Client: A loop phenylalanine stands out on my target, cephalosporin hydroxylase: three residues of my minibinder gather around it.

The target sequence is: MLQREQKDIVNDFHNLYYDGPKSEGHISERTYWMNVQCLKCPLDMWIYQEIVAETQPDLIVETGKHMGGSALFMAHMLNISGHGEIITIYILDYPGRPQHSRINYVQGSSADPALVNSLLNVRLPKKCMVILDSDHSKQHIVAEMALLAPYVSVGSYLIVEDTNTNGHPAYPSFGESGFEAVEEFLSKNQNFSVDTSKEKFLMTFNPSGYLKRMY

The starting binder is: MTDYEEVVAAVRKKYPDKAELSDEELVRWYFIKYGLPVPSGGAEKYVKRINKSVLKQLLELARQ

Backbone model:
């Protein structure tokens, strides 16, 4: 449980970093990995590299991503591991995304079972982690979680990005989003649990969003 | 009609339950929904600078 002073610092971080100063852009819009825009919190990127080192995935499935900085980051981490590939699934098609032999960009809905199953069934069994960062509405995230959670390997992670929205503590008027989707998912899926050790920097866009598959 | 006005019109039609939001707040909400980091008060400027192909895709999604 955070002390009151720590809670205030975390709240101010979200006001500054996520909601953005009025009339200025989100600071995350100015976050780059190797000169490619990466719309993730830098402190979470450090957590991601720890997870990759710890779990040694053969497959990373990421839904969403914009300019490809996140996918490029993961590809570079997999270069260090010496194995693995990334599948990105996103409804928007961004031109000019970086090419890398480990990255497979797929345009489509991350909640479409035919698409997801056709991409993933041919790649199993593999150590797999999943990152959800596409449509931040609760309904979409619940659908993504139901479809993709079975592919997450035991001991690996299902990560739900932007669970800070809808008052956790960012953007309180957004409406139900990833935080609420995680609550619903965990009520139905006892084999996953929140790994609070992945929130150790306190400042994260993903509160309660680092889910470890226990069995 | 400007691109911004087209976005406002399409999103309002699809999400009538967001009627209490100003145009600025509505476009910001819609873009953040898709992970696009629109700052408070910056929606019109963001629409002007976004890649036109991406904007067209967002309009098509709103019109579904």
């Amino acid at each position: 449980m955070l002390q009151r002073e720590q809670k205030d610092i975390v709240n101010d971080f979200h006001n500054l970093y996520y909601d953005g100063p009025k009339s200025e852009g989100h600071i995350s819009e100015r976050t780059y990995w190797m000169n490619v825009q990466c719309l993730k919190c830098p402190l979470d990127m450090w957590i991601y590299q720890e997870i990759v080192a710890e779990t040694q995935p053969d497959l990373i499935v990421e839904t969403g991503k914009h300019m490809g900085g996140s996918a490029l980051f993961m590809a570079h981490m997999l270069n260090i591991s010496g194995h693995g590939e990334i599948i990105t699934i996103y409804i928007l098609d961004y031109p000019g995304r970086p090419q890398h032999s480990r990255i497979n960009y797929v345009q489509g809905s991350s909640a479409d079972p035919a698409l997801v199953n056709s991409l993933l069934n041919v790649r199993l069994p593999k150590k797999c982690m999943v990152i959800l960062d596409s449509d931040h509405s609760k309904q979409h995230i619940v659908a993504e979680m139901a479809l993709l959670a079975p592919y997450v390997s035991v001991g690996s992670y299902l990560i739900v990005e932007d669970t800070n929205t809808n008052g956790h503590p960012a953007y309180p008027s957004f409406g139900e989003s990833g935080f609420e989707a995680v609550e619903e998912f965990l009520s139905k899926n006892q084999n996953f649990s929140v790994d609070t050790s992945k929130e150790k920097f306190l400042m994260t866009f993903n509160p309660s969003g680092y889910l470890k598959r226990m069995y | 009609m400007t691109d911004y006005e087209e976005v406002v019109a399409a999103v309002r039609k699809k999400y009538p339950d967001k009627a209490e939001l100003s145009d600025e707040e509505l476009v910001r909400w819609y873009f953040i929904k898709y992970g696009l980091p629109v700052p408070s008060g910056g929606a019109e400027k963001y629409v002007k600078r976004i890649n036109k192909s991406v904007l067209k895709q967002l309009l098509e999604l709103a019109r579904q």

Consultant: Every structure and effect we discuss is computed, with no binding measurements behind it. Replacements are always in the binder, and each variant is compared with the parent, the best design so far.

Client: True or false: glutamine in place of Lys33, with leucine in place of Pro37, would boost affinity.

Consultant: False; predicted affinity falls sharply. Position 33, in helix 2, loses its salt bridge to target Asp135. Loop position 37 trades target His26 and Glu29 for Tyr18, and binder Arg28 and Trp29 each lose a hydrogen bond. Either replacement could contribute.

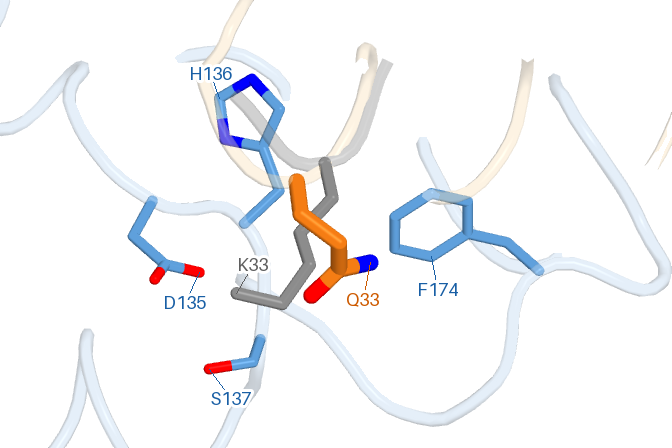
Glutamine in place of Lys33 near target Asp135 and Phe174, with the old side chain gray, the new one orange and target residues blue. Each close-up shows one of several predicted models, with close polar atoms joined by dashes; the discussion ignores those that don't recur across predictions.

Client: Does binding improve with alanine in place of Lys18, aspartate in place of Pro39 and methionine in place of Leu58?

Consultant: No, a large regression is predicted. In the parent, loop residues Lys18 and Pro39 respectively graze target Phe174 and rest on target His26, while Leu58 in helix 4 meets target Leu92. The variant cannot be placed reliably, so its contacts offer no explanation.

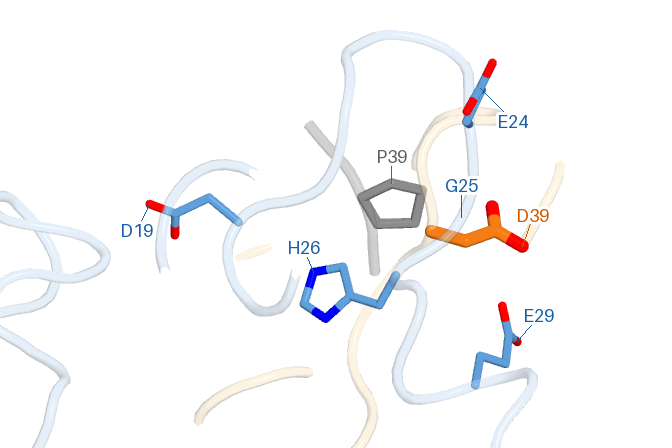
Aspartate in place of Pro39, overlaid on the parent's pose near target Asp19, Glu24 and His26.

Client: Is binding preserved, improved or reduced with valine in place of Trp29 and tyrosine in place of Lys33?

Consultant: Greatly reduced, in the prediction, with no dependable pose. Both original residues lie against target Phe174. Removing a broad ring and the charge facing target Asp135 plausibly undermines helix 2's hold, though the effects cannot be separated.

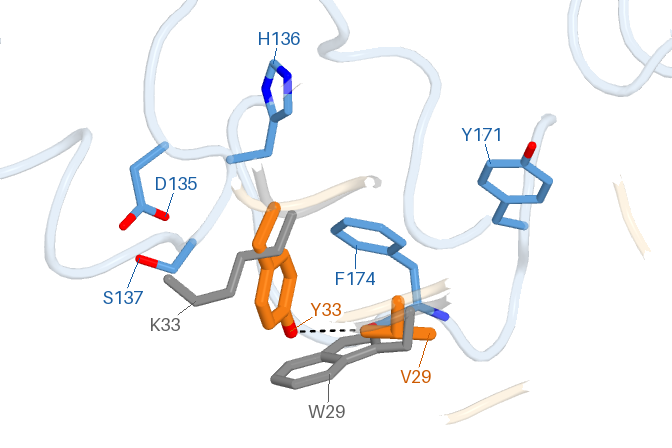
Valine in place of Trp29 and tyrosine in place of Lys33, near target Asp135, Tyr171 and Phe174.

Client: How would you describe the impact of leucine in place of Arg28?

Consultant: Strongly negative, most likely, as modelled. This helix 2 arginine pairs with target Asp19, hydrogen-bonds to its backbone and leans on target Tyr171. Leucine, shorter and uncharged, finds no lasting partner, and binder Arg49 also loses its salt bridge to target Glu29. Reach and charge both seem useful here.

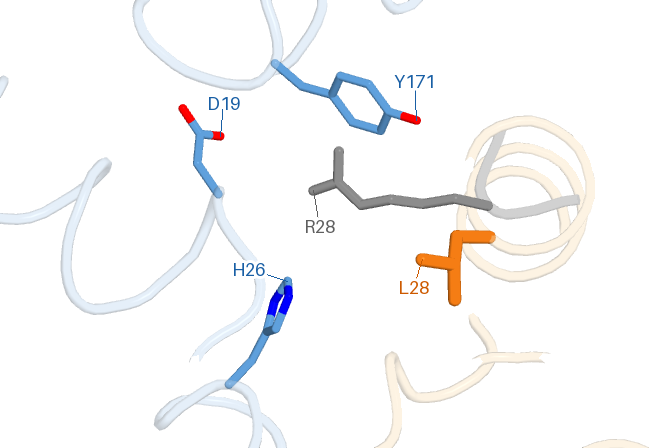
Leucine in place of Arg28, near target Asp19 and Tyr171.

Client: How does glutamine in place of Lys33, alone, alter recognition of the target?

Consultant: Predicted recognition worsens. Glutamine keeps the backbone hydrogen bond with target His136 and contact with target Phe174, but loses target Asp135, suggesting that a neutral amide cannot stand in for the charge. Binder Arg28 also drops a hydrogen bond.

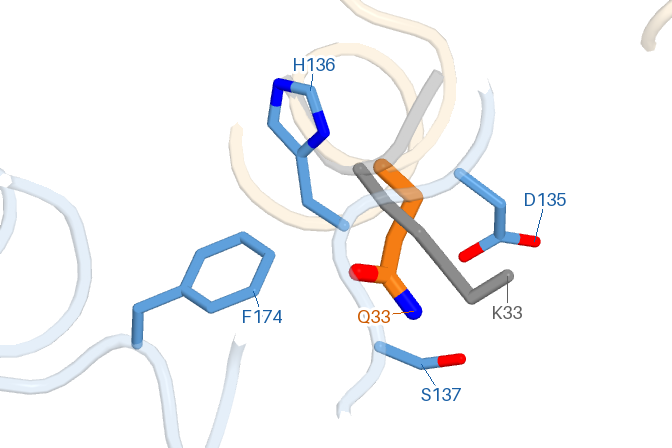
Glutamine in place of Lys33, near target Asp135, His136 and Phe174.

Client: True or false: isoleucine in place of Pro37 would boost affinity.

Consultant: False; computed affinity goes down. Isoleucine still meets target His26 and Leu39 but misses Glu29, and binder Trp29 loses its backbone hydrogen bond to target Tyr171. A branched hydrophobic side chain may seat this loop less well.

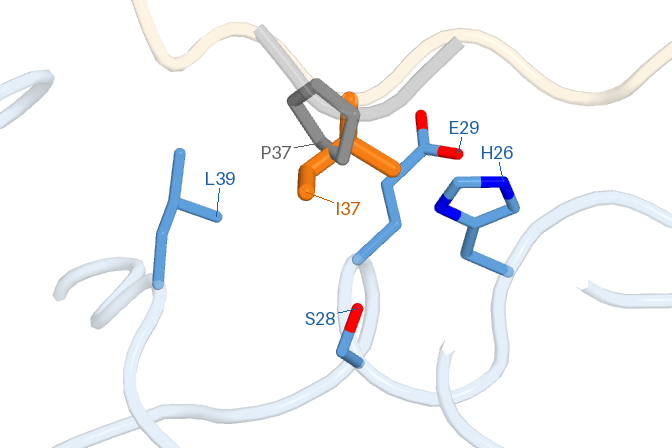
Isoleucine in place of Pro37, near target His26, Glu29 and Leu39.

Client: Does phenylalanine in place of Leu36 represent an improvement in binding?

Consultant: Yes, a predicted improvement, and this becomes the parent. From the binder's loop, leucine packs only against target His66, whereas phenylalanine also reaches target Leu92 and Tyr94. The wider ring probably covers that patch well enough to outweigh a hydrogen bond lost by binder Arg28.

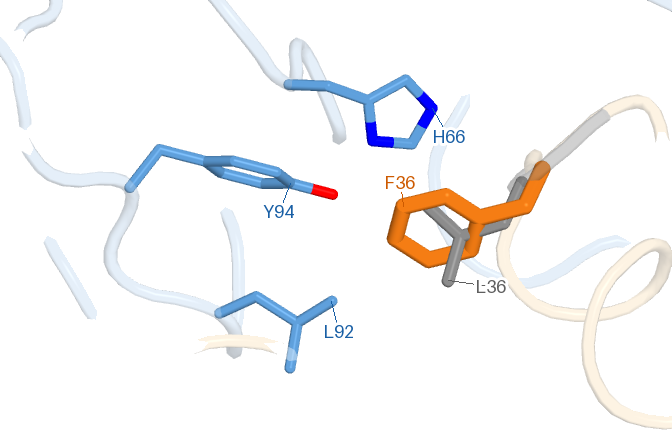
Phenylalanine in place of Leu36, near target His66, Leu92 and Tyr94.

Client: Is binding preserved, improved or reduced with glutamine in place of Lys18, arginine in place of Lys33 and proline in place of Val38?

Consultant: Predicted binding is much reduced. Glutamine gives up only a faint touch on target Phe174, arginine keeps lysine's partners, and proline gains contacts with target Tyr18 and Tyr171 and a backbone hydrogen bond to target His26. These contacts don't explain the drop.

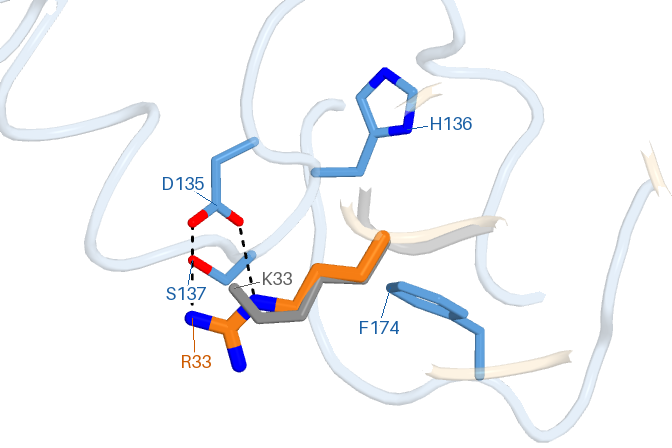
Arginine in place of Lys33, near target Asp135 and Phe174.

Client: What is the impact of alanine in place of both Pro39 and Lys45?

Consultant: Most likely negligible, by the prediction, so the parent stays. Ala39 settles against target Gly20 and Gly25, and binder Ser40 gains a backbone hydrogen bond with target Asp19. Lys45, in helix 3, only brushes target Ser23. Both original residues make slight contact in this parent, perhaps leaving little to lose.

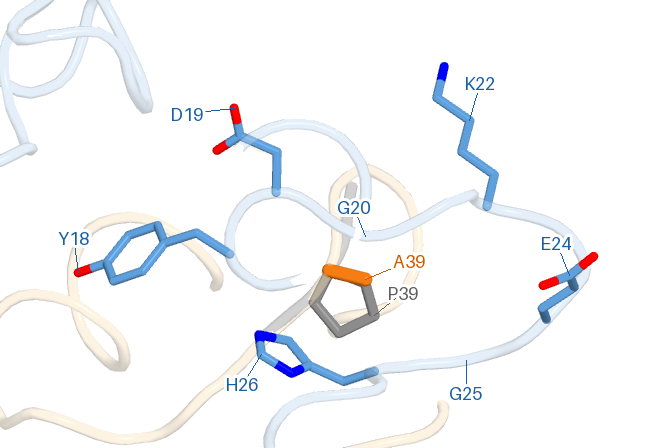
Alanine in place of Pro39, near target Asp19, Gly20 and Gly25.

Client: How does aspartate in place of Gln57 alter recognition?

Consultant: Modelled recognition worsens severely, and no trustworthy pose emerges. The helix 4 glutamine lies against target Leu92 and Asp93, hydrogen-bonding to the latter's backbone. Aspartate is shorter, lacks the amide donor and could be repelled by that acidic neighbour.

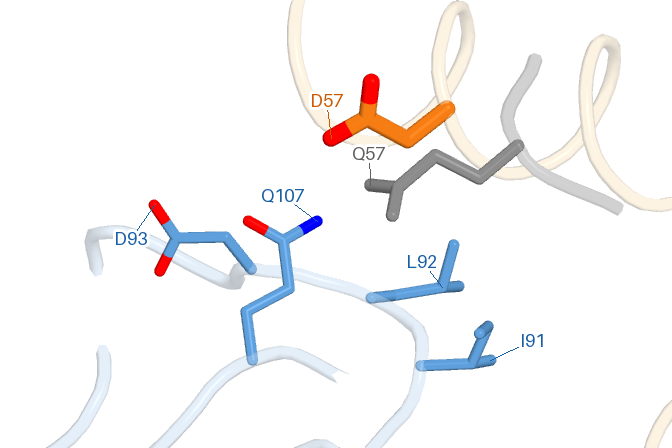
Aspartate in place of Gln57, near target Leu92, Asp93 and Gln107.

Client: True or false: valine in place of Leu61 would boost affinity.

Consultant: False; expected affinity drops steeply. Leucine in helix 4 reaches target Ile91, while valine merely skims target Leu92. The binder shifts, and its Arg28, Phe36 and Leu58 each lose a packing contact, although its Gln57 gains a hydrogen bond to target Gln107. Leucine's length may help set the whole pose.

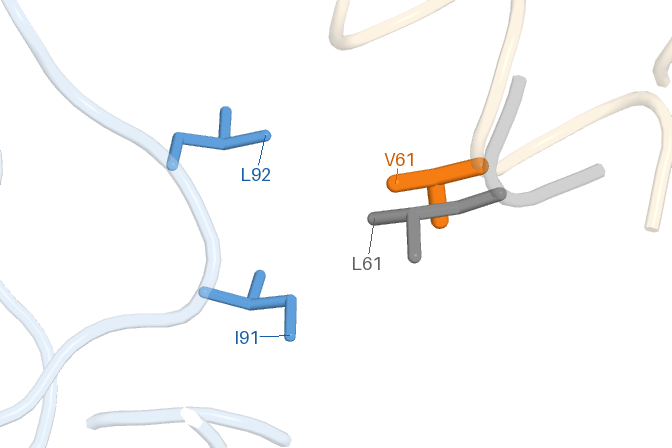
Valine in place of Leu61, near target Ile91 and Leu92.

Client: Does binding improve with arginine in place of both Lys33 and Ser40, plus proline in place of Asn51?

Consultant: Yes, an improvement is predicted, and all three enter the parent. Arg33 retains the salt bridge to target Asp135. In the binder's loops, Arg40 adds a salt bridge with target Asp19 and contact with target Pro21, while Pro51 meets target Tyr94 as well as Pro95. Binder Gln57 also bonds to target Gln107. The added contacts may help, but no single replacement can be credited.

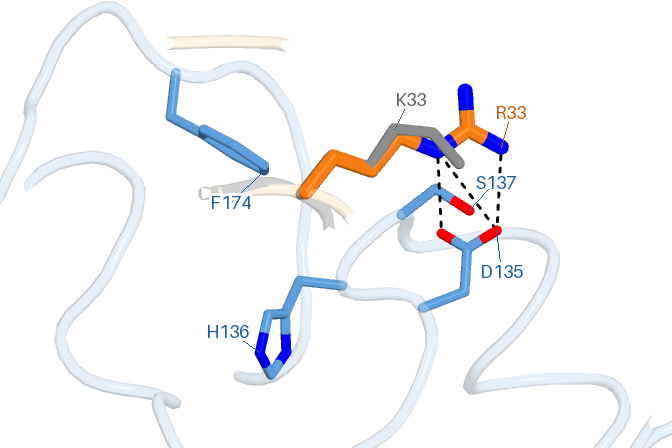
Arginine in place of Lys33, near target Asp135, His136 and Phe174.

Client: Is binding preserved, improved or reduced with isoleucine in place of both Arg28 and Leu58, and lysine in place of Gln57?

Consultant: Heavily reduced, as computed, and the pose moves. Position 28 lets go of target Asp19 and Tyr171. Position 57 loses its hydrogen bonds to target Asp93 and Gln107, though it and position 58 still touch target Leu92. That fits the earlier setbacks at 28 and 57, without showing which matters more.

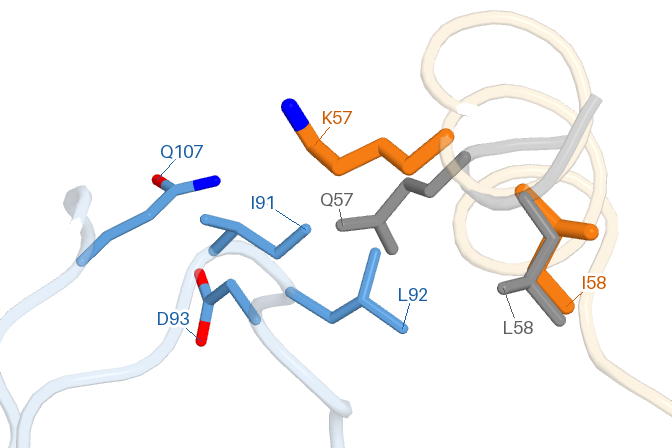
Lysine in place of Gln57 and isoleucine in place of Leu58, near target Leu92, Asp93 and Gln107.

Client: How would you describe the impact of methionine in place of Ile32 and lysine in place of Pro37?

Consultant: Positive, most likely, according to the prediction, and both carry forward. Methionine in helix 2 keeps target Tyr171 and exchanges target Phe174 for Tyr18. Lysine runs along target Tyr18, Ile27 and Leu39 and forms a salt bridge with target Asp162. A long carbon chain with a charged tip may suit that spot as leucine and isoleucine cannot, but methionine's share is unknown. Binder Tyr34 and Arg40 also gain backbone hydrogen bonds.

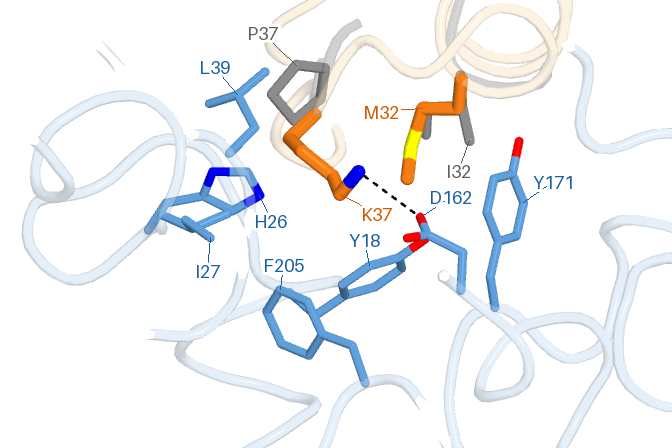
Methionine in place of Ile32 and lysine in place of Pro37, near target Tyr18, Asp162 and Tyr171.

Client: How do tyrosine in place of Phe36 and alanine in place of Leu58 alter recognition?

Consultant: Recognition is predicted to worsen. Tyrosine hydrogen-bonds to target Tyr94 but leaves target His66, which also loses its bonds to the backbone of binder Tyr34 and Gly35. Alanine hardly reaches target Leu92. A disturbed loop, thinner packing or both may outweigh the gains, which include binder Arg33 bonding to target Ser137.

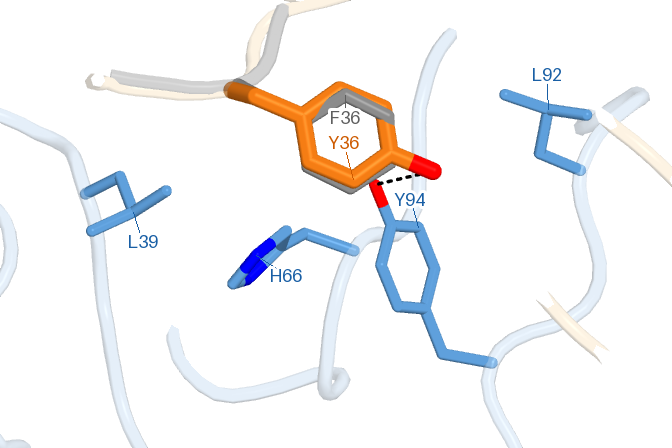
Tyrosine in place of Phe36, near target His66, Leu92 and Tyr94.

Client: True or false: phenylalanine in place of Tyr4 would boost affinity.

Consultant: False; predicted affinity stays about level, and the parent is kept. Neither residue at this helix 1 position has a stable contact with the target, so the hydroxyl probably matters little to the interface.

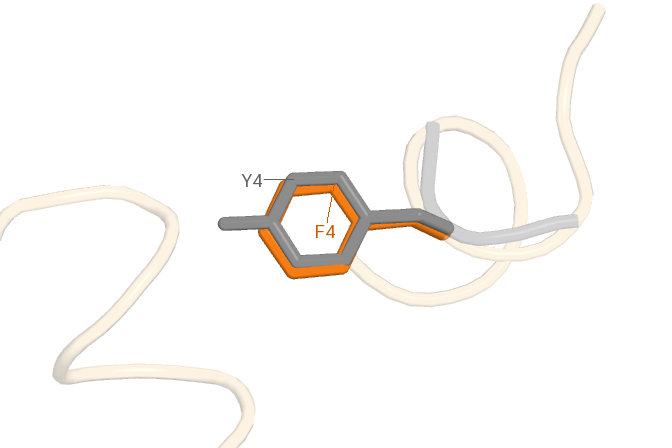
Phenylalanine in place of Tyr4, with no target residue near enough to draw.

Client: Which design comes out best overall?

Consultant: The current parent, predicted to bind far better than the start, with a confidently modelled interface. It carries Met32, Arg33, Phe36, Lys37, Arg40 and Pro51.

Its sequence is: MTDYEEVVAAVRKKYPDKAELSDEELVRWYFMRYGFKVPRGGAEKYVKRIPKSVLKQLLELARQ

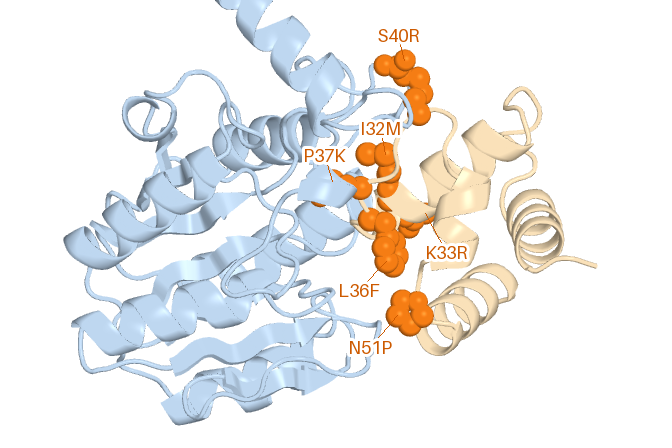
The final complex, with the target pale blue, the binder pale orange and side chains that differ from the start as orange spheres.

Client: So what does this target want from a binder?

Consultant: The predictions favor long, positive side chains facing its aspartates: binder Arg28 at target Asp19, lysine or arginine at binder position 33 for target Asp135, and binder Lys37 at target Asp162. Binder Arg40 ends up hydrogen-bonding to the backbone around target Asp19.

They also favor broad packing: binder Trp29 on target Phe174, binder Met32 on target Tyr18 and Tyr171, and binder Phe36, the one gain isolated by a single replacement, across target His66, Leu92 and Tyr94. On helix 4, they prefer glutamine at 57 for the backbone of target Asp93, and leucines at 58 and 61 against target Leu92 and Ile91.

They weigh against removing the charge at binder position 28 or 33, placing a branched hydrophobic residue at 37 or aspartate at 57, and shortening Leu61.